# A nanobody against an Actinomycetes HMA domain

A leucine near the end of a helix sits at the center of this site, between a proline-containing loop and the edge of a β-strand. The target is an HMA (heavy-metal-associated) domain-containing protein from Actinomycetes, and the binder is a nanobody. Nothing here is measured: the structures are computed, and every binding outcome is inferred from them.

Target sequence: MNKTFEVKGMTCGHCEGRVTSEILTIPGVTEVIASAEKANVIVESEVEISQESIELAVQRAGYSVVK

Starting nanobody: QVQLVESGGGLVQAGGSLRLSCAVSGRTDSVREVGWFRQAPGKEREFVATINLVSDLTLYADSVKGRFTISRDTAKNMVFLQMNSLKIEDTALYYCAVWTLRIRPSGSRRLDLDYWGQGTQVTVSS

In silico complex, binder last:
């Protein structure tokens, strides 16, 4: 599965790394590409990942998903 | 390289319990997630359970929720699958597998599922 989430507050490459690292802790996630330039994150997974799980991971990184 | 050794399989009556073990060794610094898969004769290999080693969060296939529990012993690099209330349809060859972290030159991060054990047989009889 491949899903894109809009993320506000990412302003640099370090922000991308924090978001990526948090999302990779969700079981079933296989690849993460965070882009501060596009203000989004692309998540690839083997199973359906809940919106809530993504929102919490992004929040732990210090940012927020745009609903 | 990562080496995986499963143990604990066997013959058990329906309703019984069995605990599988997976010993993970070798170059384990990049290992991030460990899971169990199973394959019955004539069926595709299917996901059973996984545990993320950074968060300790777990995920289960619907068919095993409430009956199987995945856990780990960090000190010994061991992952376990406790199987309770076993059913005949749980009969399969059970594999331990690991996802390892790869950081791409592009900056993306991915988990590669490249290492598998040889499998341990679980047979549930009536």
């Amino acid at each position: 599965m491949n899903k894109t989430f809009e993320v506000k507050g990412m302003t640099c490459g370090h922000c991308e790394g924090r978001v990526t690292s948090e999302i990779l802790t969700i079981p079933g996630v296989t690849e993460v590409i965070a882009s501060a330039e596009k203000a989004n994150v692309i998540v690839e997974s083997e199973v359906e990942i809940s919106q809530e799980s993504i929102e919490l991971a992004v929040q732990r990184a210090g940012y927020s998903v745009v609903k | 390289q990562v080496q995986l050794v499963e143990s604990g399989g066997g013959l058990v009556q329906a309703g019984g319990s069995l605990r599988l073990s997976c010993a993970v060794s070798g170059r384990t610094d990049s290992v991030r997630e460990v899971g169990w898969f199973r394959q019955a004769p004539g069926k595709e290999r299917e996901f059973v359970a996984t545990i993320n080693l950074v968060s300790d969060l777990t995920l289960y296939a619907d068919s095993v929720k409430g009956r199987f529990t995945i856990s780990r012993d960090t000190a010994k690099n061991m992952v376990f699958l406790q199987m309770n209330s076993l059913k005949i349809e749980d009969t399969a060859l059970y594999y331990c597998a690991v996802w390892t972290l790869r950081i791409r030159p592009s900056g993306s991060r991915r988990l590669d599922l490249d290492y598998w054990g040889q499998g341990t047989q679980v047979t549930v009889s009536s």

Numbering runs sequentially along each chain, without an antibody scheme. Mutations are always in the nanobody, and target residues are marked as such. Each design is compared with the baseline, the best design so far.

At the start, CDR2 covers target Leu24, Thr25, Pro27 and Val47. In CDR3, Arg109 and Leu111 lie against target Leu24 and make backbone hydrogen bonds to target Val32 and Thr30, respectively.

## The edges of the site

What does Trp99→Arg do in CDR3? It gives a better predicted binder. Tryptophan only grazes target Thr30 and Glu46, whereas arginine forms a salt bridge with that glutamate. A long, positive side chain appears to suit this acidic loop, and Arg99 enters the baseline.

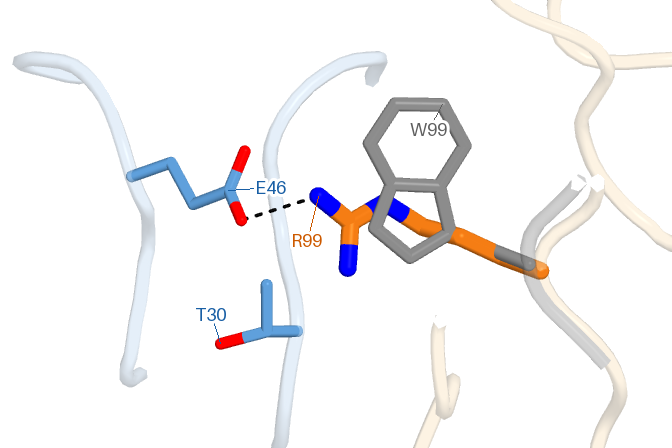
Trp99→Arg beside target Thr30 and Glu46, with the old side chain gray, the new one orange and target residues blue. Each close-up shows one of several predicted models, with close polar atoms joined by dashes; the text follows the consensus of the predictions, so the two can differ.

How does Val54→Ala fare in CDR2? Predicted binding is essentially unchanged. Valine rests against target Thr25, which the shorter alanine scarcely reaches, so this contact seems to contribute little. The baseline keeps valine.

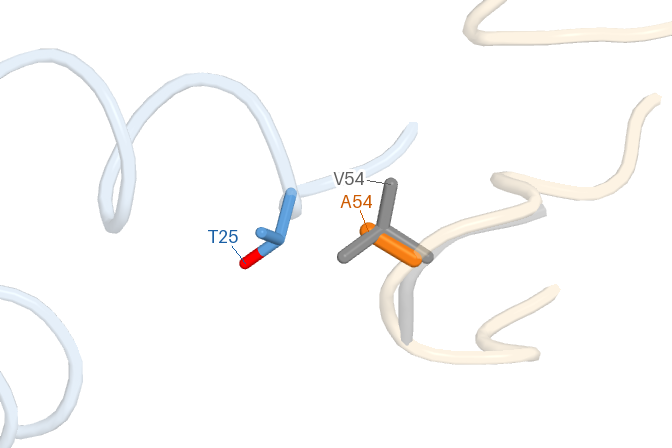
Val54→Ala beside target Thr25.

## CDR3 along the helix and strand

What follows from Arg99→Ile/Arg109→Tyr? The design scores far below the baseline, and its placement on the target is uncertain. Isoleucine cannot keep the salt bridge to target Glu46, while tyrosine replaces a flexible chain lying on target Thr20 and Leu24 with a rigid ring. Either could be responsible.

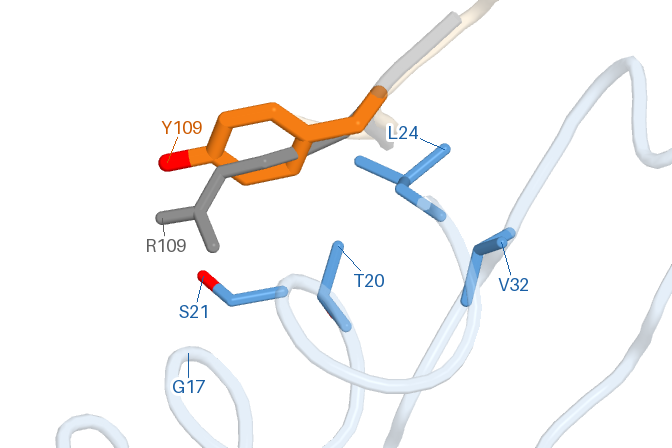
Arg109→Tyr near target Thr20, Leu24 and Val32.

And Glu33→Val/Arg109→Trp? Predicted affinity is higher, and both mutations join the baseline. In CDR1, Glu33 skims the target from Leu24 to Val29, whereas valine makes no lasting contact. Trp109 keeps the contact with target Thr20 and the backbone bond to target Val32, though it loses the packing on target Leu24. Nearby, Leu111 now also leans on target Thr30. Removing a charge beside an uncharged loop may help, as may laying a broad ring on the helix, but the effects cannot be separated.

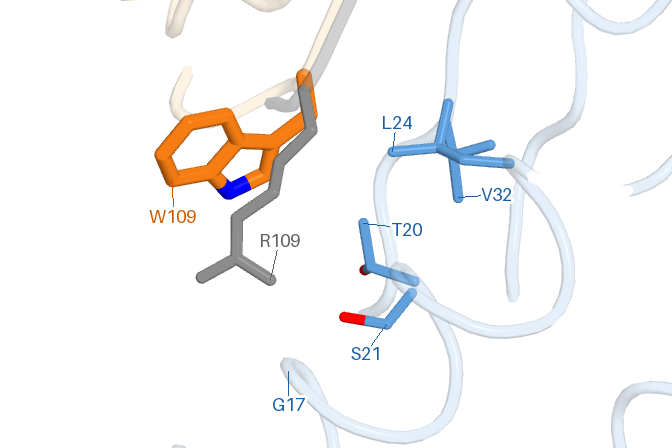
Arg109→Trp near target Thr20, Leu24 and Val32.

Where does Ser30→Asn/Arg99→Trp/Trp109→Tyr land? It is a much poorer predicted binder, with no dependable pose. Ser30 in CDR1 has no regular target contact to lose, so suspicion falls on giving up the salt bridge to target Glu46 and shrinking the ring against target Thr20.

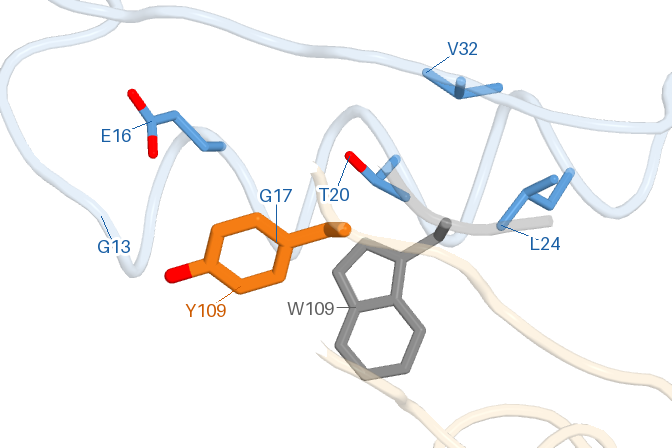
Trp109→Tyr near target Gly17, Thr20, Leu24 and Val32.

What about Ser30→Asn/Arg104→Leu/Ser108→Ala? This design is superior by the score and becomes the baseline. Position 30 still makes no steady contact. In CDR3, Leu104 gives up a salt bridge to target Glu31, and Ala108 loses a hydrogen bond to the same residue while still nestling against it and target Ile33. Trp109 now reaches target Leu24 as well. Closer nonpolar packing may outweigh polar bonds that compete with water, although no single mutation can take the credit.

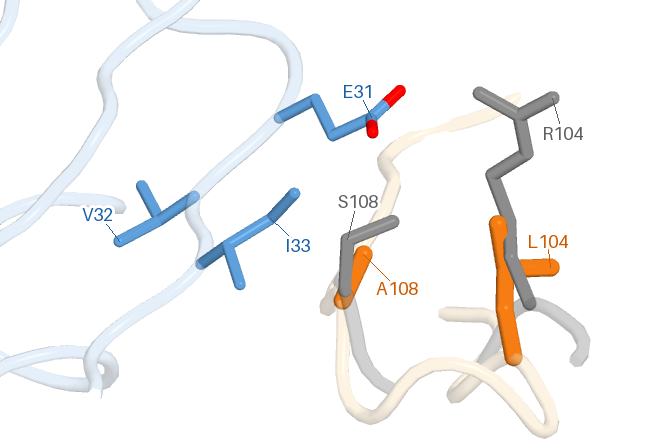
Ser108→Ala and Arg104→Leu near target Glu31, Val32 and Ile33.

## The proline loop and its surroundings

How does Leu59→Phe compare in CDR2? Predicted affinity is about the same, but the nanobody docks differently. Leucine touches target Pro27 and Val47, while phenylalanine meets target Thr25, Ile26, Pro27 and Ser53. The larger ring finds another arrangement without a clear gain, so leucine stays.

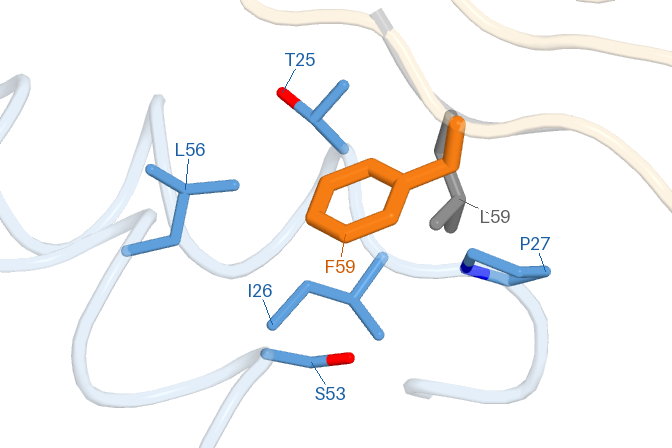
Leu59→Phe near target Thr25, Ile26, Pro27 and Ser53, with the old binder laid onto the new pose.

What comes of Leu57→Ile/Ala108→Arg/Trp109→Val? Predicted binding is sharply reduced. Ile57 still covers target Pro27, Val109 keeps tryptophan's partners, and Arg108 adds a salt bridge to target Glu31. Arg99 also gains contact with target Thr30. In CDR2, however, Val54 leaves target Thr25 and Ser55 loses its hydrogen bond to that residue's backbone. A loosened CDR2 and a smaller side chain on the helix may cost more than the new charge pair supplies.

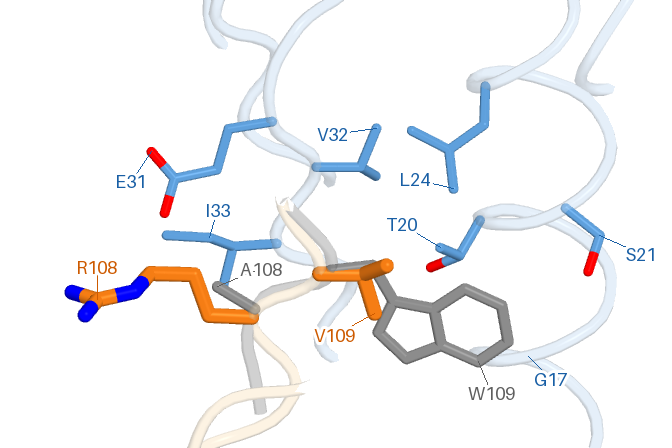
Trp109→Val and Ala108→Arg near target Thr20, Leu24, Glu31 and Ile33.

What is the effect of Ser55→Ala/Arg99→Ala/Leu101→Val? The design is far inferior by the score, and no binding mode emerges clearly. The alanines remove the hydroxyl that bonds to target Thr25 and the charge that pairs with target Glu46. Leu101 in CDR3 only brushes target Leu24, making the polar losses the likelier cause.

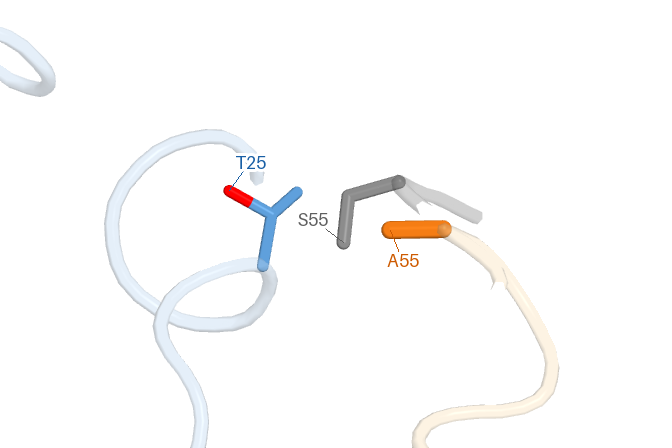
Ser55→Ala beside target Thr25.

How does Ser55→Trp/Leu59→Phe/Arg99→Lys perform? Predicted affinity is much lower, and the pose is unreliable. Phe59 is tolerated alone, which points toward the other mutations or the combination. Tryptophan may crowd target Thr25 where serine fits closely. Lysine keeps the positive charge but may not match arginine's reach and geometry at target Glu46.

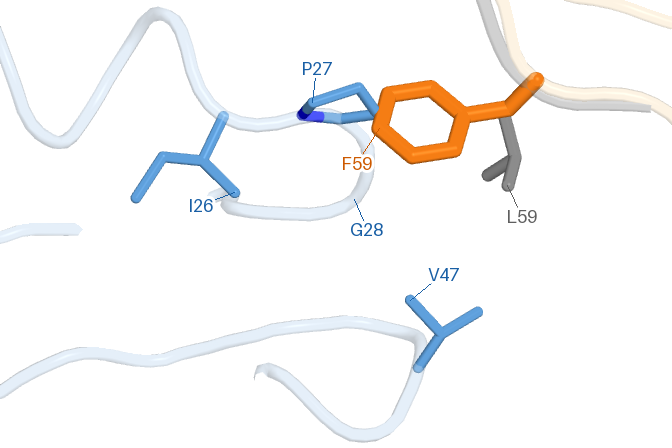
Leu59→Phe near target Pro27 and Val47, with the variant laid onto the earlier design's pose.

What happens with Leu57→Gly/Ala108→Ser? The result is a far poorer predicted binder that settles into no clear position. Glycine removes the side chain covering target Pro27 and makes CDR2 more flexible. Earlier baselines accommodate Ser108 beside target Glu31 and Ile33, so the glycine is the stronger suspect, though it is not tested alone.

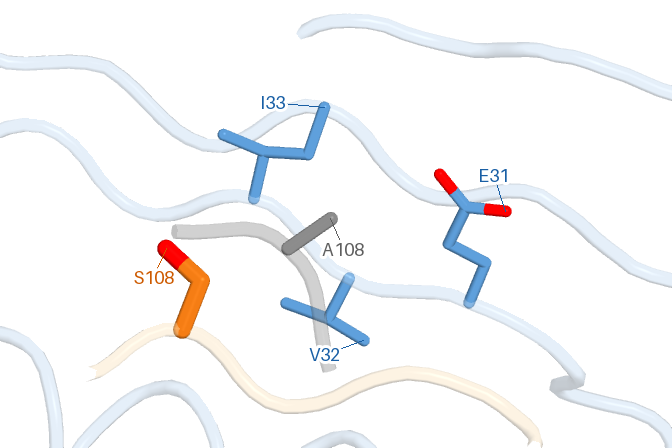
Ala108→Ser near target Glu31 and Ile33, with the variant laid onto the earlier design's pose.

And Thr58→Arg/Arg99→Gly? This design scores well below the baseline, with its docking left unresolved. Thr58 in CDR2 hardly meets target Pro27, and arginine brings bulk and charge to that uncharged spot. Gly99 cannot bridge to target Glu46, and an arginine at 58 evidently does not make up for it.

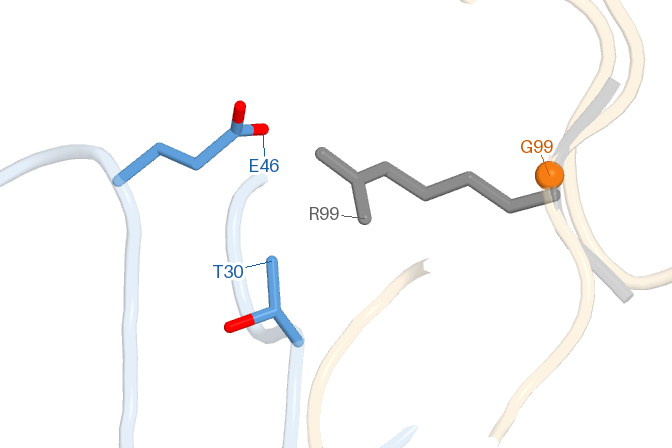
Arg99→Gly near target Thr30 and Glu46, with the variant laid onto the earlier design's pose.

## Around the central leucine

What does Thr58→Phe/Leu101→Trp/Trp109→Arg bring? Predicted binding is greatly reduced, and the modelled complex is too uncertain to interpret. Large rings replace residues that only skirt target Pro27 and Leu24, and the tryptophan on the target helix is lost. Since earlier baselines dock with Arg109, crowding by the new rings is a plausible contributor.

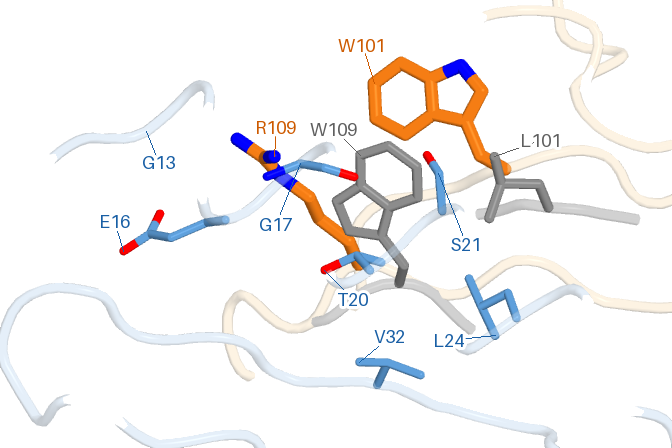
Trp109→Arg and Leu101→Trp near target Thr20, Ser21, Leu24 and Val32.

How does Asn52→Lys/Arg110→Asp turn out? It is much inferior by the score and lacks a trustworthy pose. Asn52 in CDR2 hydrogen-bonds to the backbone of target Leu24 and touches target Thr25, a fit the longer lysine is unlikely to reproduce. Arg110 in CDR3 lies against target Glu31, which would probably repel aspartate.

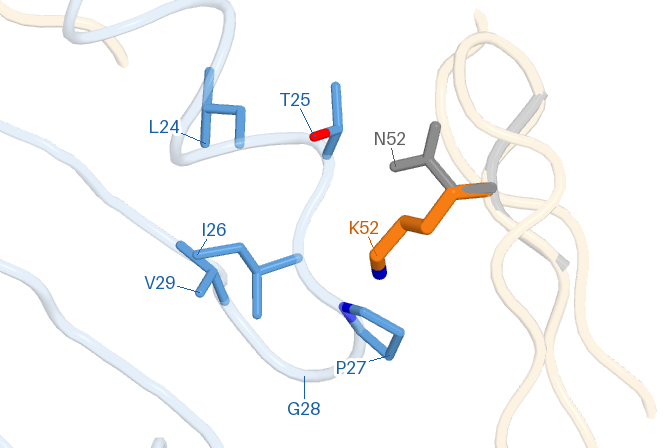
Asn52→Lys near target Leu24, Thr25 and Pro27, with the variant laid onto the earlier design's pose.

What does Trp109→Tyr do by itself? Predicted affinity is lower. Both rings rest on target Thr20 and Leu24, and the backbone bond to target Val32 remains, so the contacts do not explain the drop. Tryptophan's broader, less polar surface may cover the helix better. Tyrosine may therefore account for part of the larger losses in the earlier designs containing it.

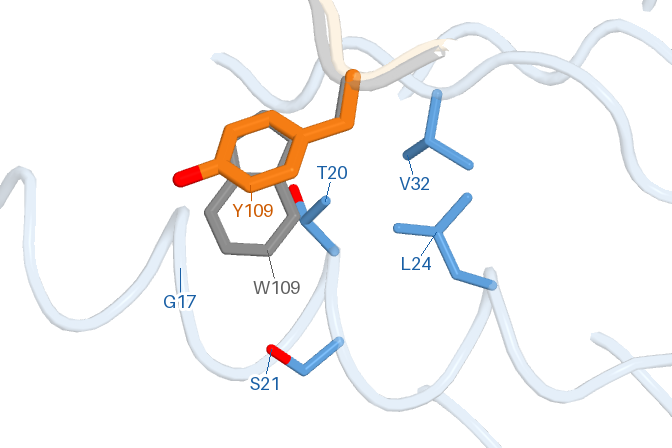
Trp109→Tyr near target Thr20, Leu24 and Val32.

What results from Val54→Asn/Trp109→Gly/Arg110→Gly? The design scores far below the baseline. Gly109 keeps the backbone bond to target Val32 but no longer covers the helix, and Gly110 makes only glancing contacts. Asn54 drifts from target Thr25, while Asn52 and Ser55 lose their hydrogen bonds. Elsewhere in CDR3, the Gly107 backbone bonds to target Thr20 and Arg102 pairs with target Glu31, but Asp112 also approaches that like-charged glutamate. These new bonds seem unable to replace the lost packing and CDR2 attachment.

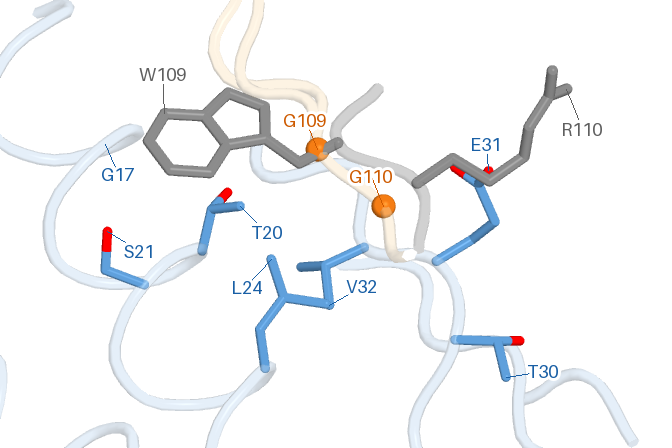
Trp109→Gly and Arg110→Gly near target Thr20, Leu24, Glu31 and Val32.

## The whole interface

The best design carries Ser30→Asn/Glu33→Val/Trp99→Arg/Arg104→Leu/Ser108→Ala/Arg109→Trp. It is a far better predicted binder than the starting nanobody, and its interface is modelled with confidence.

Final nanobody: QVQLVESGGGLVQAGGSLRLSCAVSGRTDNVRVVGWFRQAPGKEREFVATINLVSDLTLYADSVKGRFTISRDTAKNMVFLQMNSLKIEDTALYYCAVRTLRILPSGAWRLDLDYWGQGTQVTVSS

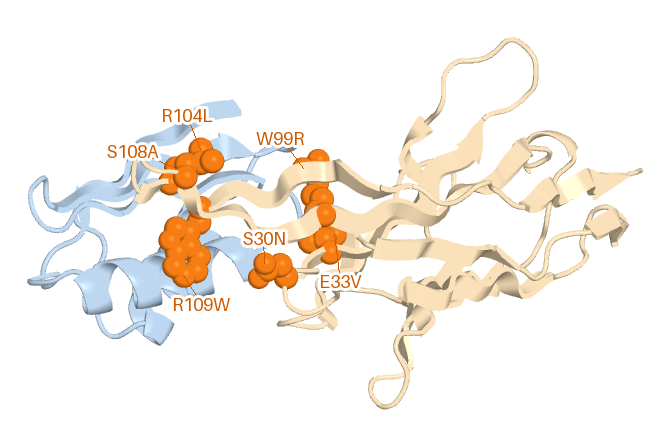
The final complex, with the target pale blue, the binder pale orange and side chains that differ from the start shown as orange spheres.

In CDR3, the predictions favor arginine at 99, paired with target Glu46, and tryptophan at 109, covering target Thr20 and Leu24. These preferences have support from single mutations. The backbones of 109 and Leu111 bond to the target strand at Val32 and Thr30, with Leu111 also packing on target Leu24. Alanine at 108 and arginine at 110 fit beside target Glu31, where a salt bridge appears unnecessary.

In CDR2, the favored pattern is small polar side chains at 52 and 55, bonding to the backbone of target Leu24 and Thr25, and leucines at 57 and 59 around target Pro27. Position 54 tolerates alanine, and 59 accepts phenylalanine with a changed pose.

The predictions argue against replacing Arg99 or shrinking Trp109. Less certainly, because these mutations come only in combinations, they also disfavor glycine at packing positions, bulky residues at 52, 55, 58 or 101, and a negative charge facing target Glu31.